Nanobody design against a bacterial transferase hexapeptide repeat protein

Target, from Bacillota (possibly a single domain of the protein): MCNYDNVILDIAPVTIGNHCMLATHVQIYSAYHPLDPAGREAFIGLGKPVTLGDDVWVGGGSVILPGVTLGNNVIVGANSTVTKSFGDNVIIAGNPARILRENPNKFQK

Starting nanobody, numbered sequentially along the chain: QVQLVESGGGLVQPGRSLRLSCAASGYTLSLYPNAWYRQAPGKQRELVASIVSKSKINYADSVKGRFTISRDNGKNTVYLQMNSLKPEDTAVYYCNVDQDDYWGQGTQVTVSS

Here is the predicted structure of the unmutated complex.
Amino acid sequence: MCNYDNVILDIAPVTIGNHCMLATHVQIYSAYHPLDPAGREAFIGLGKPVTLGDDVWVGGGSVILPGVTLGNNVIVGANSTVTKSFGDNVIIAGNPARILRENPNKFQK
Amino acid sequence: QVQLVESGGGLVQPGRSLRLSCAASGYTLSLYPNAWYRQAPGKQRELVASIVSKSKINYADSVKGRFTISRDNGKNTVYLQMNSLKPEDTAVYYCNVDQDDYWGQGTQVTVSS
């Protein structure tokens, strides 16, 4: 389920699993430009897939960067910047996002 | 302290199989991406396989259909099952956790007649 004002930039695939919730103003980017000025002046667009597993809850105002894969049962705290991938059963937050604690999965999948 | 211990390497003939193991201590593997990389002499280290969850697994094109990554959360161990080995698979294989943050010491795999 997505709330209003989400932005999904999907030059590469953005895959979202079942029972996911995106709060308001979540931004998912699968696209970026080269770091060098010459590449940017040439309008070179690059893509890395973004994948969210099942039961992912992304807090409002959070940004997910290109190439990120999140596992299952992941909570992303509000106003976080997710710059790298995380596994299953975690609560992450911050800029850059880090694990705050485990999020136990009481239902086996 | 985080420690990663690889095992299972060795010298084998082409067409045979090996199973690499990476046992972790100091943290829970399932909270992080796990991967196997390899580096042949004179070549850059390359991704072989990665696992984020049992349904989120990637392989290099050169090993698809021959190699299988898996994880046993109860033993906190990630595996690489390597079937139909070729001389081109000769390399030091490294276990990696949390992308670039934690690396094992490596285990040598040599595939030769």

All structures and binding effects here are computed predictions, not experimental measurements.

Round 1. The starting nanobody is the first template. S30I changes a CDR1 serine whose backbone hydrogen bonds to the backbone of target D88. With S30I, association is predicted to be disfavored relative to the template. The mutant cannot be placed reliably on the target, so its contacts are unknown. A bulky, branched side chain may disturb the backbone pairing. S30 stays.

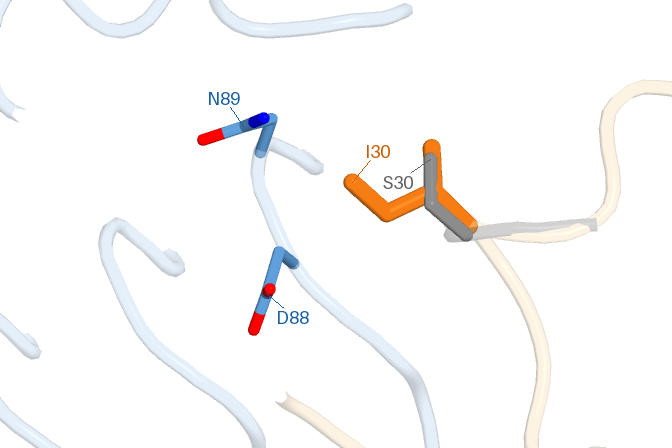
S30I beside target D88 and N89, with the old side chain gray, the new one orange and target residues blue. Each close-up shows one of several predicted models, with close polar atoms joined by dashes; only those that persist from model to model count as bonds in the text.

Round 2. T28Y/P33Y changes two CDR1 residues: T28 grazes target E102, and P33 rests against target S85 and F86. Predicted binding is about unchanged. Y28 finds no lasting partner, and Y33 touches S85 but not F86, so the added rings appear to contribute little. The template is kept.

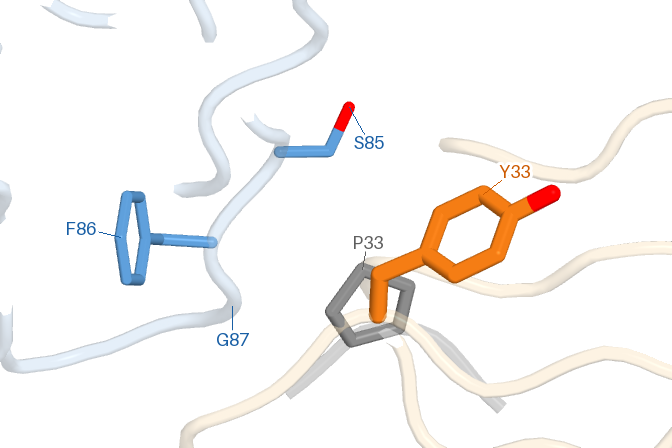
P33Y with target S85, F86 and G87.

Round 3. S53G/Q99E changes S53 in CDR2, which brushes target N72 and D88, and Q99 in CDR3, which hydrogen bonds to the backbone of target S85. With this pair, the modelled complex strengthens. Binder G53 lightly touches target G87 and D88, while E99 keeps the S85 bond and also lies against target K84. Binder K54 gains a backbone hydrogen bond to D88, and P33 loses contact with F86. Glycine may let CDR2 settle closer, and glutamate suits a nearby lysine, but their contributions cannot be separated. Both enter the template.

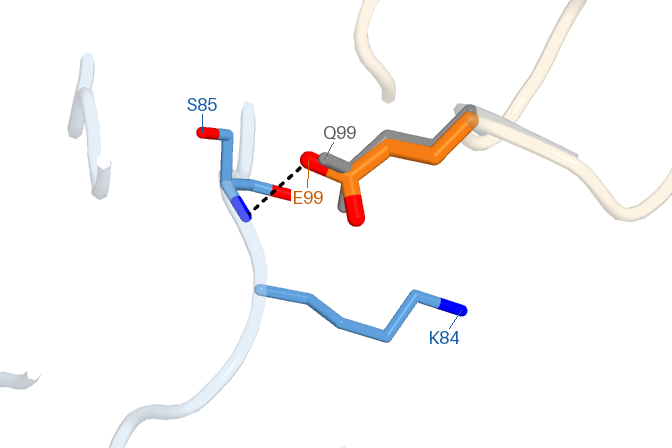
Q99E with target K84 and S85.

Round 4. V52N replaces a CDR2 valine that sits against target T69. There is reason to expect that V52N makes binding much weaker. No dependable bound arrangement emerges. Asparagine is close to valine in size but polar, so this spot probably calls for a nonpolar side chain. V52 stays.

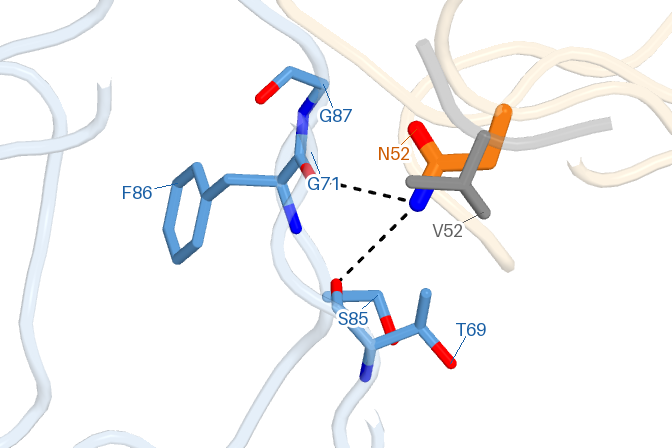
V52N with target T69, G71 and S85 to G87.

Round 5. L31I alters a CDR1 leucine that pairs with target G87 through a backbone hydrogen bond and leans on target V90 and E102. The predicted association is on par with the template. I31 keeps the G87 bond and the E102 contact but trades V90 for target I99, and binder T28 gains a hydrogen bond to E102. The isomer seems to shift the packing without improving it, and is not adopted.

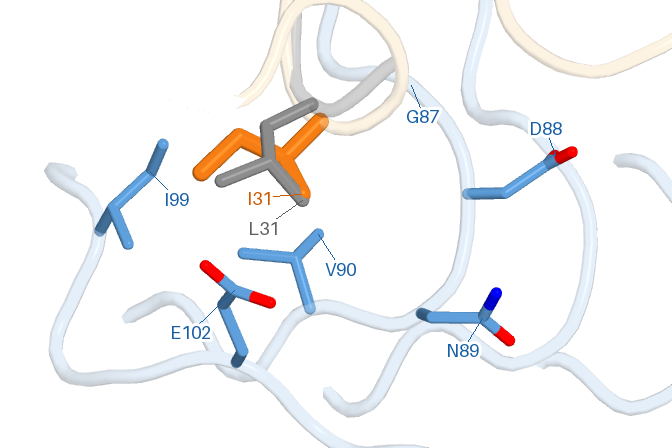
L31I with target G87 to V90, I99 and E102.

Round 6. K54Q removes the charge from a CDR2 lysine that has a backbone hydrogen bond to target D88. Relative to the template, computed binding holds about steady. Q54 makes the same bond, which suggests that the positive charge matters little despite the acidic neighbor. K54 stays.

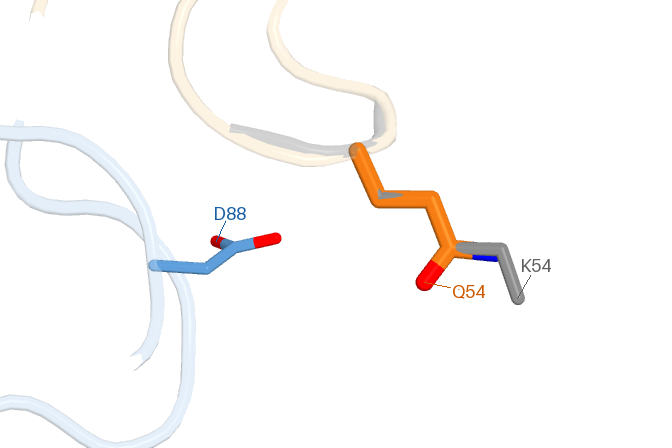
K54Q beside target D88.

Round 7. K54R puts arginine in place of the same D88-bonded lysine. The complex is predicted to stay about as stable as before. The backbone bond survives again, and binder L31 picks up a contact with target I99. Lysine, glutamine and arginine fare alike, as fits a position that works through its main chain. The template is unchanged.

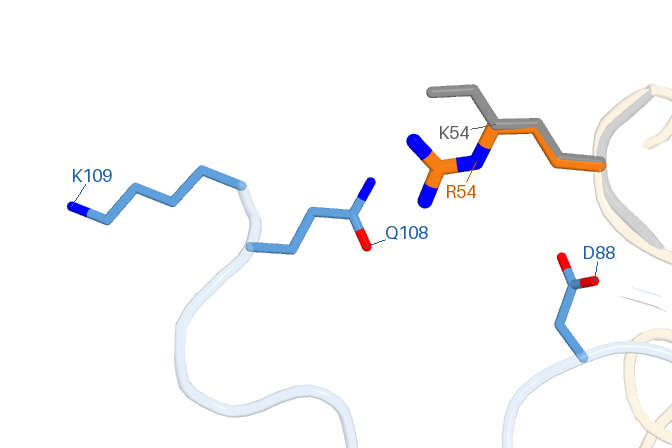
K54R with target D88, Q108 and K109.

Round 8. G53K adds a long, charged side chain where the binder's glycine only skims target G87 and D88. The mutation is expected to make binding far weaker. The model gives no trustworthy placement for this nanobody. There is probably too little room for lysine where CDR2 approaches the target loops. The glycine stays.

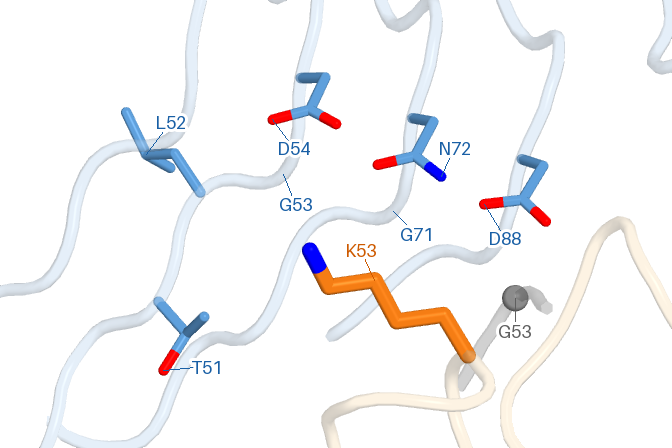
G53K among target T51 to D54, G71, N72 and D88.

Round 9. P33Y/V52L enlarges the CDR1 proline that touches target S85 and the CDR2 valine that touches target T69. For the binder carrying both, predicted association is strongly disfavored. Its position on the target is too uncertain to assign contacts. P33Y was tolerated in round 2, which casts suspicion on V52L, although that round had a different template and partner mutation. Neither is kept.

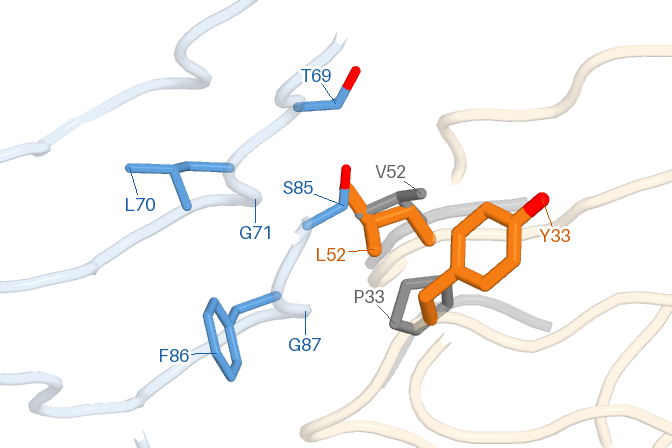
P33Y/V52L with target T69 to G71 and S85 to G87.

Round 10. L31Y places an aromatic ring at the leucine that contacts target V90 and E102 and bonds to the G87 backbone. Relative to the template, predicted binding improves. Y31 retains these contacts and also reaches target I99. The ring probably covers the nonpolar V90 and I99 together more fully than leucine or isoleucine does. L31Y joins the template.

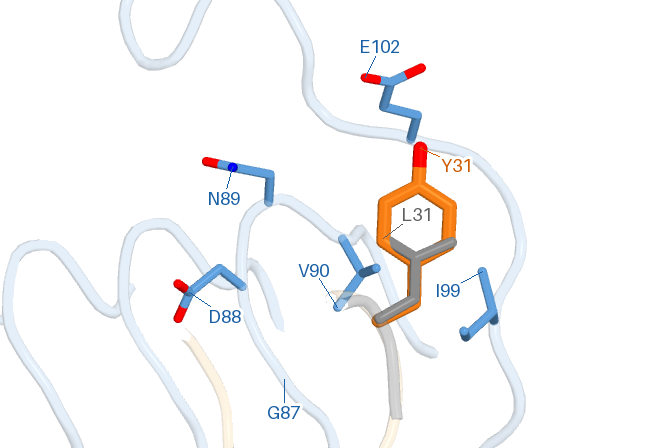
L31Y with target G87 to V90, I99 and E102.

Round 11. V52L/D98F changes the valine against target T69 and a CDR3 aspartate that forms a salt bridge with target K84. Owing to this pair, the modelled complex weakens sharply. No reliable binding geometry is found. Phenylalanine cannot form the salt bridge, and leucine may crowd position 52, as suspected in round 9. Either or both could be responsible, and both are dropped.

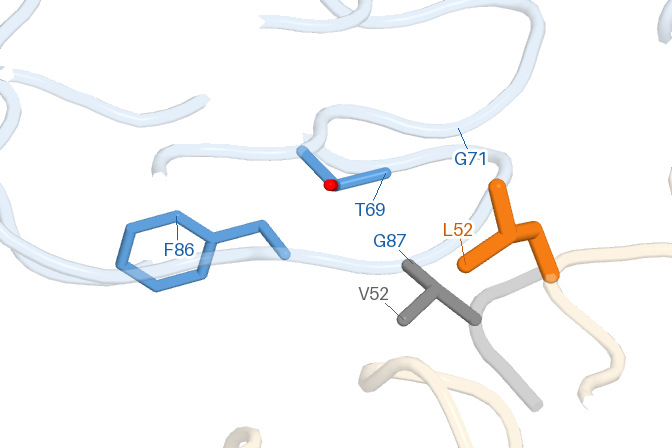
V52L with target T69, G71, F86 and G87.

Round 12. S30G/Y32L trims two CDR1 residues: S30, backbone-bonded to target D88, and Y32, which lies against target I99. There is reason to expect weaker binding. G30 and L32 keep those contacts, but binder E99 loses its bond to the backbone of target S85. A looser loop or thinner coverage of I99 could be the cause, and the two mutations are not tested separately. The template stands.

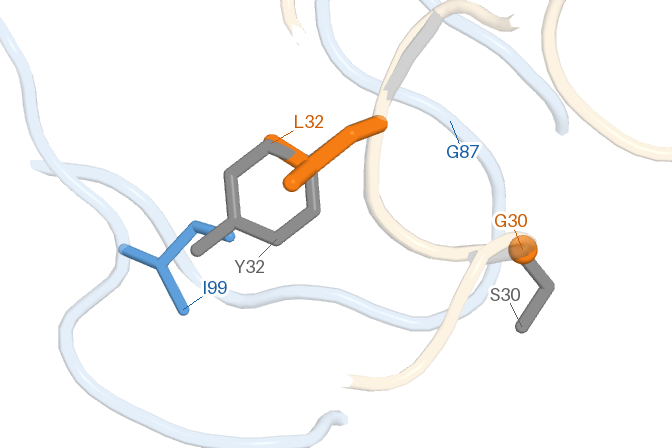
S30G/Y32L with target G87 and I99.

Round 13. E99Y replaces the CDR3 glutamate, which in the current template lies against target K84 and hydrogen bonds to both the backbone and side chain of target S85. With E99Y, association is predicted to be less favorable. Y99 makes the same contacts, so they do not explain the decline. Losing a negative charge near K84 is a plausible reason. E99 stays.

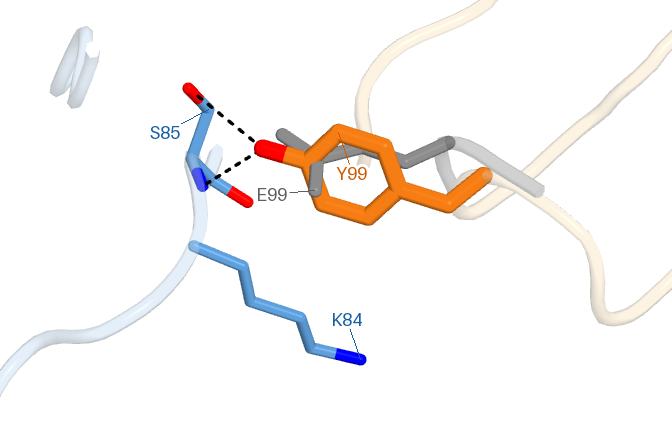
E99Y with target K84 and S85.

Round 14. Y31W enlarges the ring that spans target V90, I99 and E102 beside the backbone bond to G87. Computed binding remains about level with the template. W31 preserves all of these, while binder E99 loses its bond to the side chain of target S85. The site seems to accept a larger ring without rewarding it, and Y31 is retained.

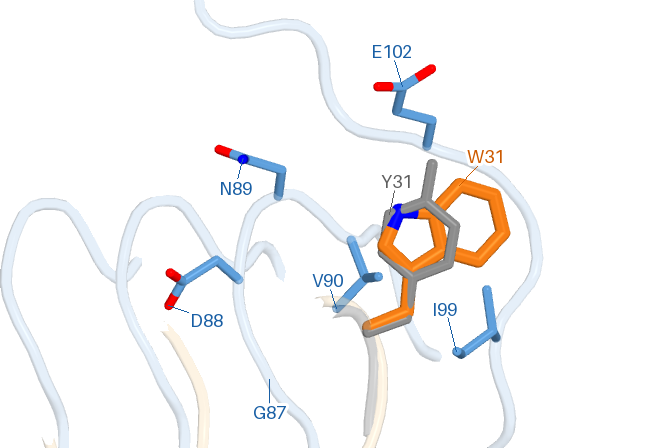
Y31W with target G87 to V90, I99 and E102.

Round 15. K56F changes a CDR2 lysine that rests on target T51 and T69. With this mutation, the complex is predicted to strengthen. F56 keeps both contacts and extends to target G53 and G71, and binder S55 gains a hydrogen bond to target N72. Glycines leave the backbone exposed, so this patch probably suits a flat ring better than a flexible, charged chain. K56F enters the template.

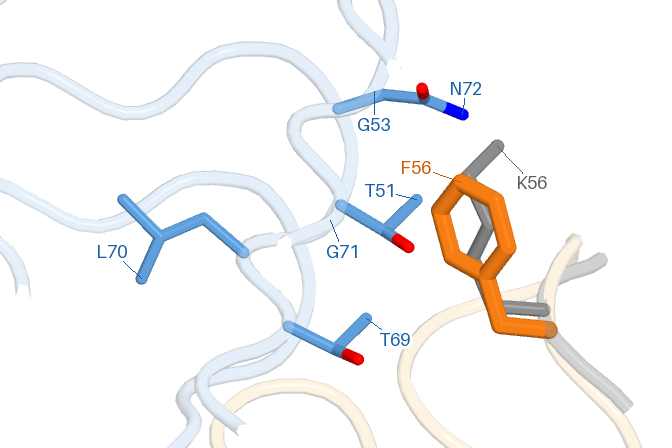
K56F with target T51, G53 and T69 to N72.

Round 16. Y31F removes the hydroxyl from the tyrosine that covers target V90, I99 and E102 and pairs with the G87 backbone. Binding is expected to be neither appreciably stronger nor weaker. F31 makes the same contacts, which suggests that the ring matters more than the hydroxyl. Y31 stays.

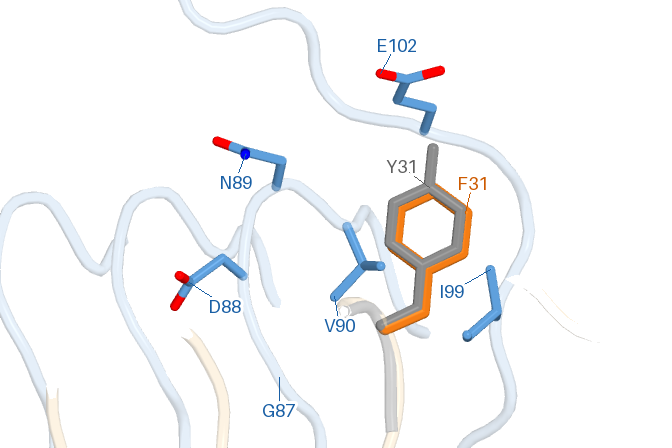
Y31F with target G87 to V90, I99 and E102.

Round 17. G53S/S55A restores serine at the binder glycine that skims target G87 and D88, and removes the hydroxyl of S55, which is hydrogen bonded to target N72. Predicted association is heavily disfavored relative to the template. S53 brushes target G71, N72 and D88, and A55 has no persistent contact. Binder K54 loses its backbone bond to D88, and E99 loses contact with target K84. The K54 bond arrived with glycine in round 3 and leaves with it here, suggesting that a side chain at 53 displaces CDR2, though S55A may share the blame. Neither is kept.

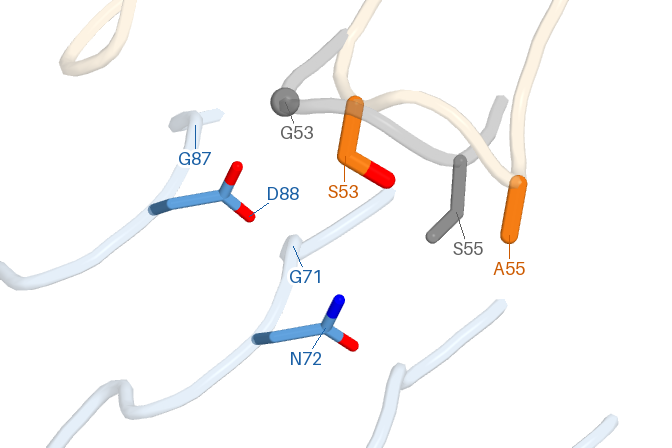
G53S/S55A with target G71, N72, G87 and D88.

The best design is the template from round 15, carrying L31Y/S53G/K56F/Q99E. It is predicted to bind far better than the starting nanobody, with moderate confidence in the modelled interface.

Final sequence: QVQLVESGGGLVQPGRSLRLSCAASGYTLSYYPNAWYRQAPGKQRELVASIVGKSFINYADSVKGRFTISRDNGKNTVYLQMNSLKPEDTAVYYCNVDEDDYWGQGTQVTVSS

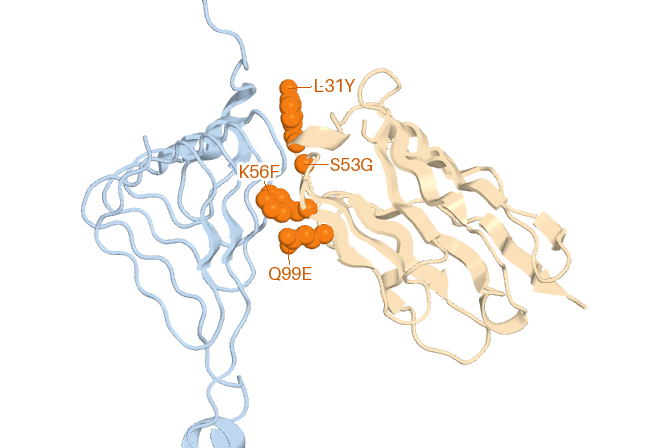
The final complex, with the target pale blue, the binder pale orange and side chains that differ from the start as orange spheres.

The predictions favor a binder that pairs its main chain with the target's G87 and D88 loop, through binder positions 30, 31 and 54, and places an aromatic ring on each side. Tyrosine, phenylalanine or tryptophan at 31 covers target V90, I99 and E102, with binder Y32 also on I99. Phenylalanine at 56 covers target T51, G53, T69 and G71. Acidic CDR3 residues suit target K84, with D98 and D101 forming salt bridges and E99 alongside, bonded to the S85 backbone.

Elsewhere the predictions favor compact binder residues: serine at 30, valine at 52 against target T69, glycine at 53, and serine at 55 to reach target N72. Position 54 accepts lysine, glutamine or arginine. Mutations to avoid are isoleucine at 30, asparagine at 52, lysine at 53 and tyrosine at 99. Leucine at 52, phenylalanine at 98, S30G/Y32L and G53S/S55A also look unfavorable, though that evidence comes only from paired mutations.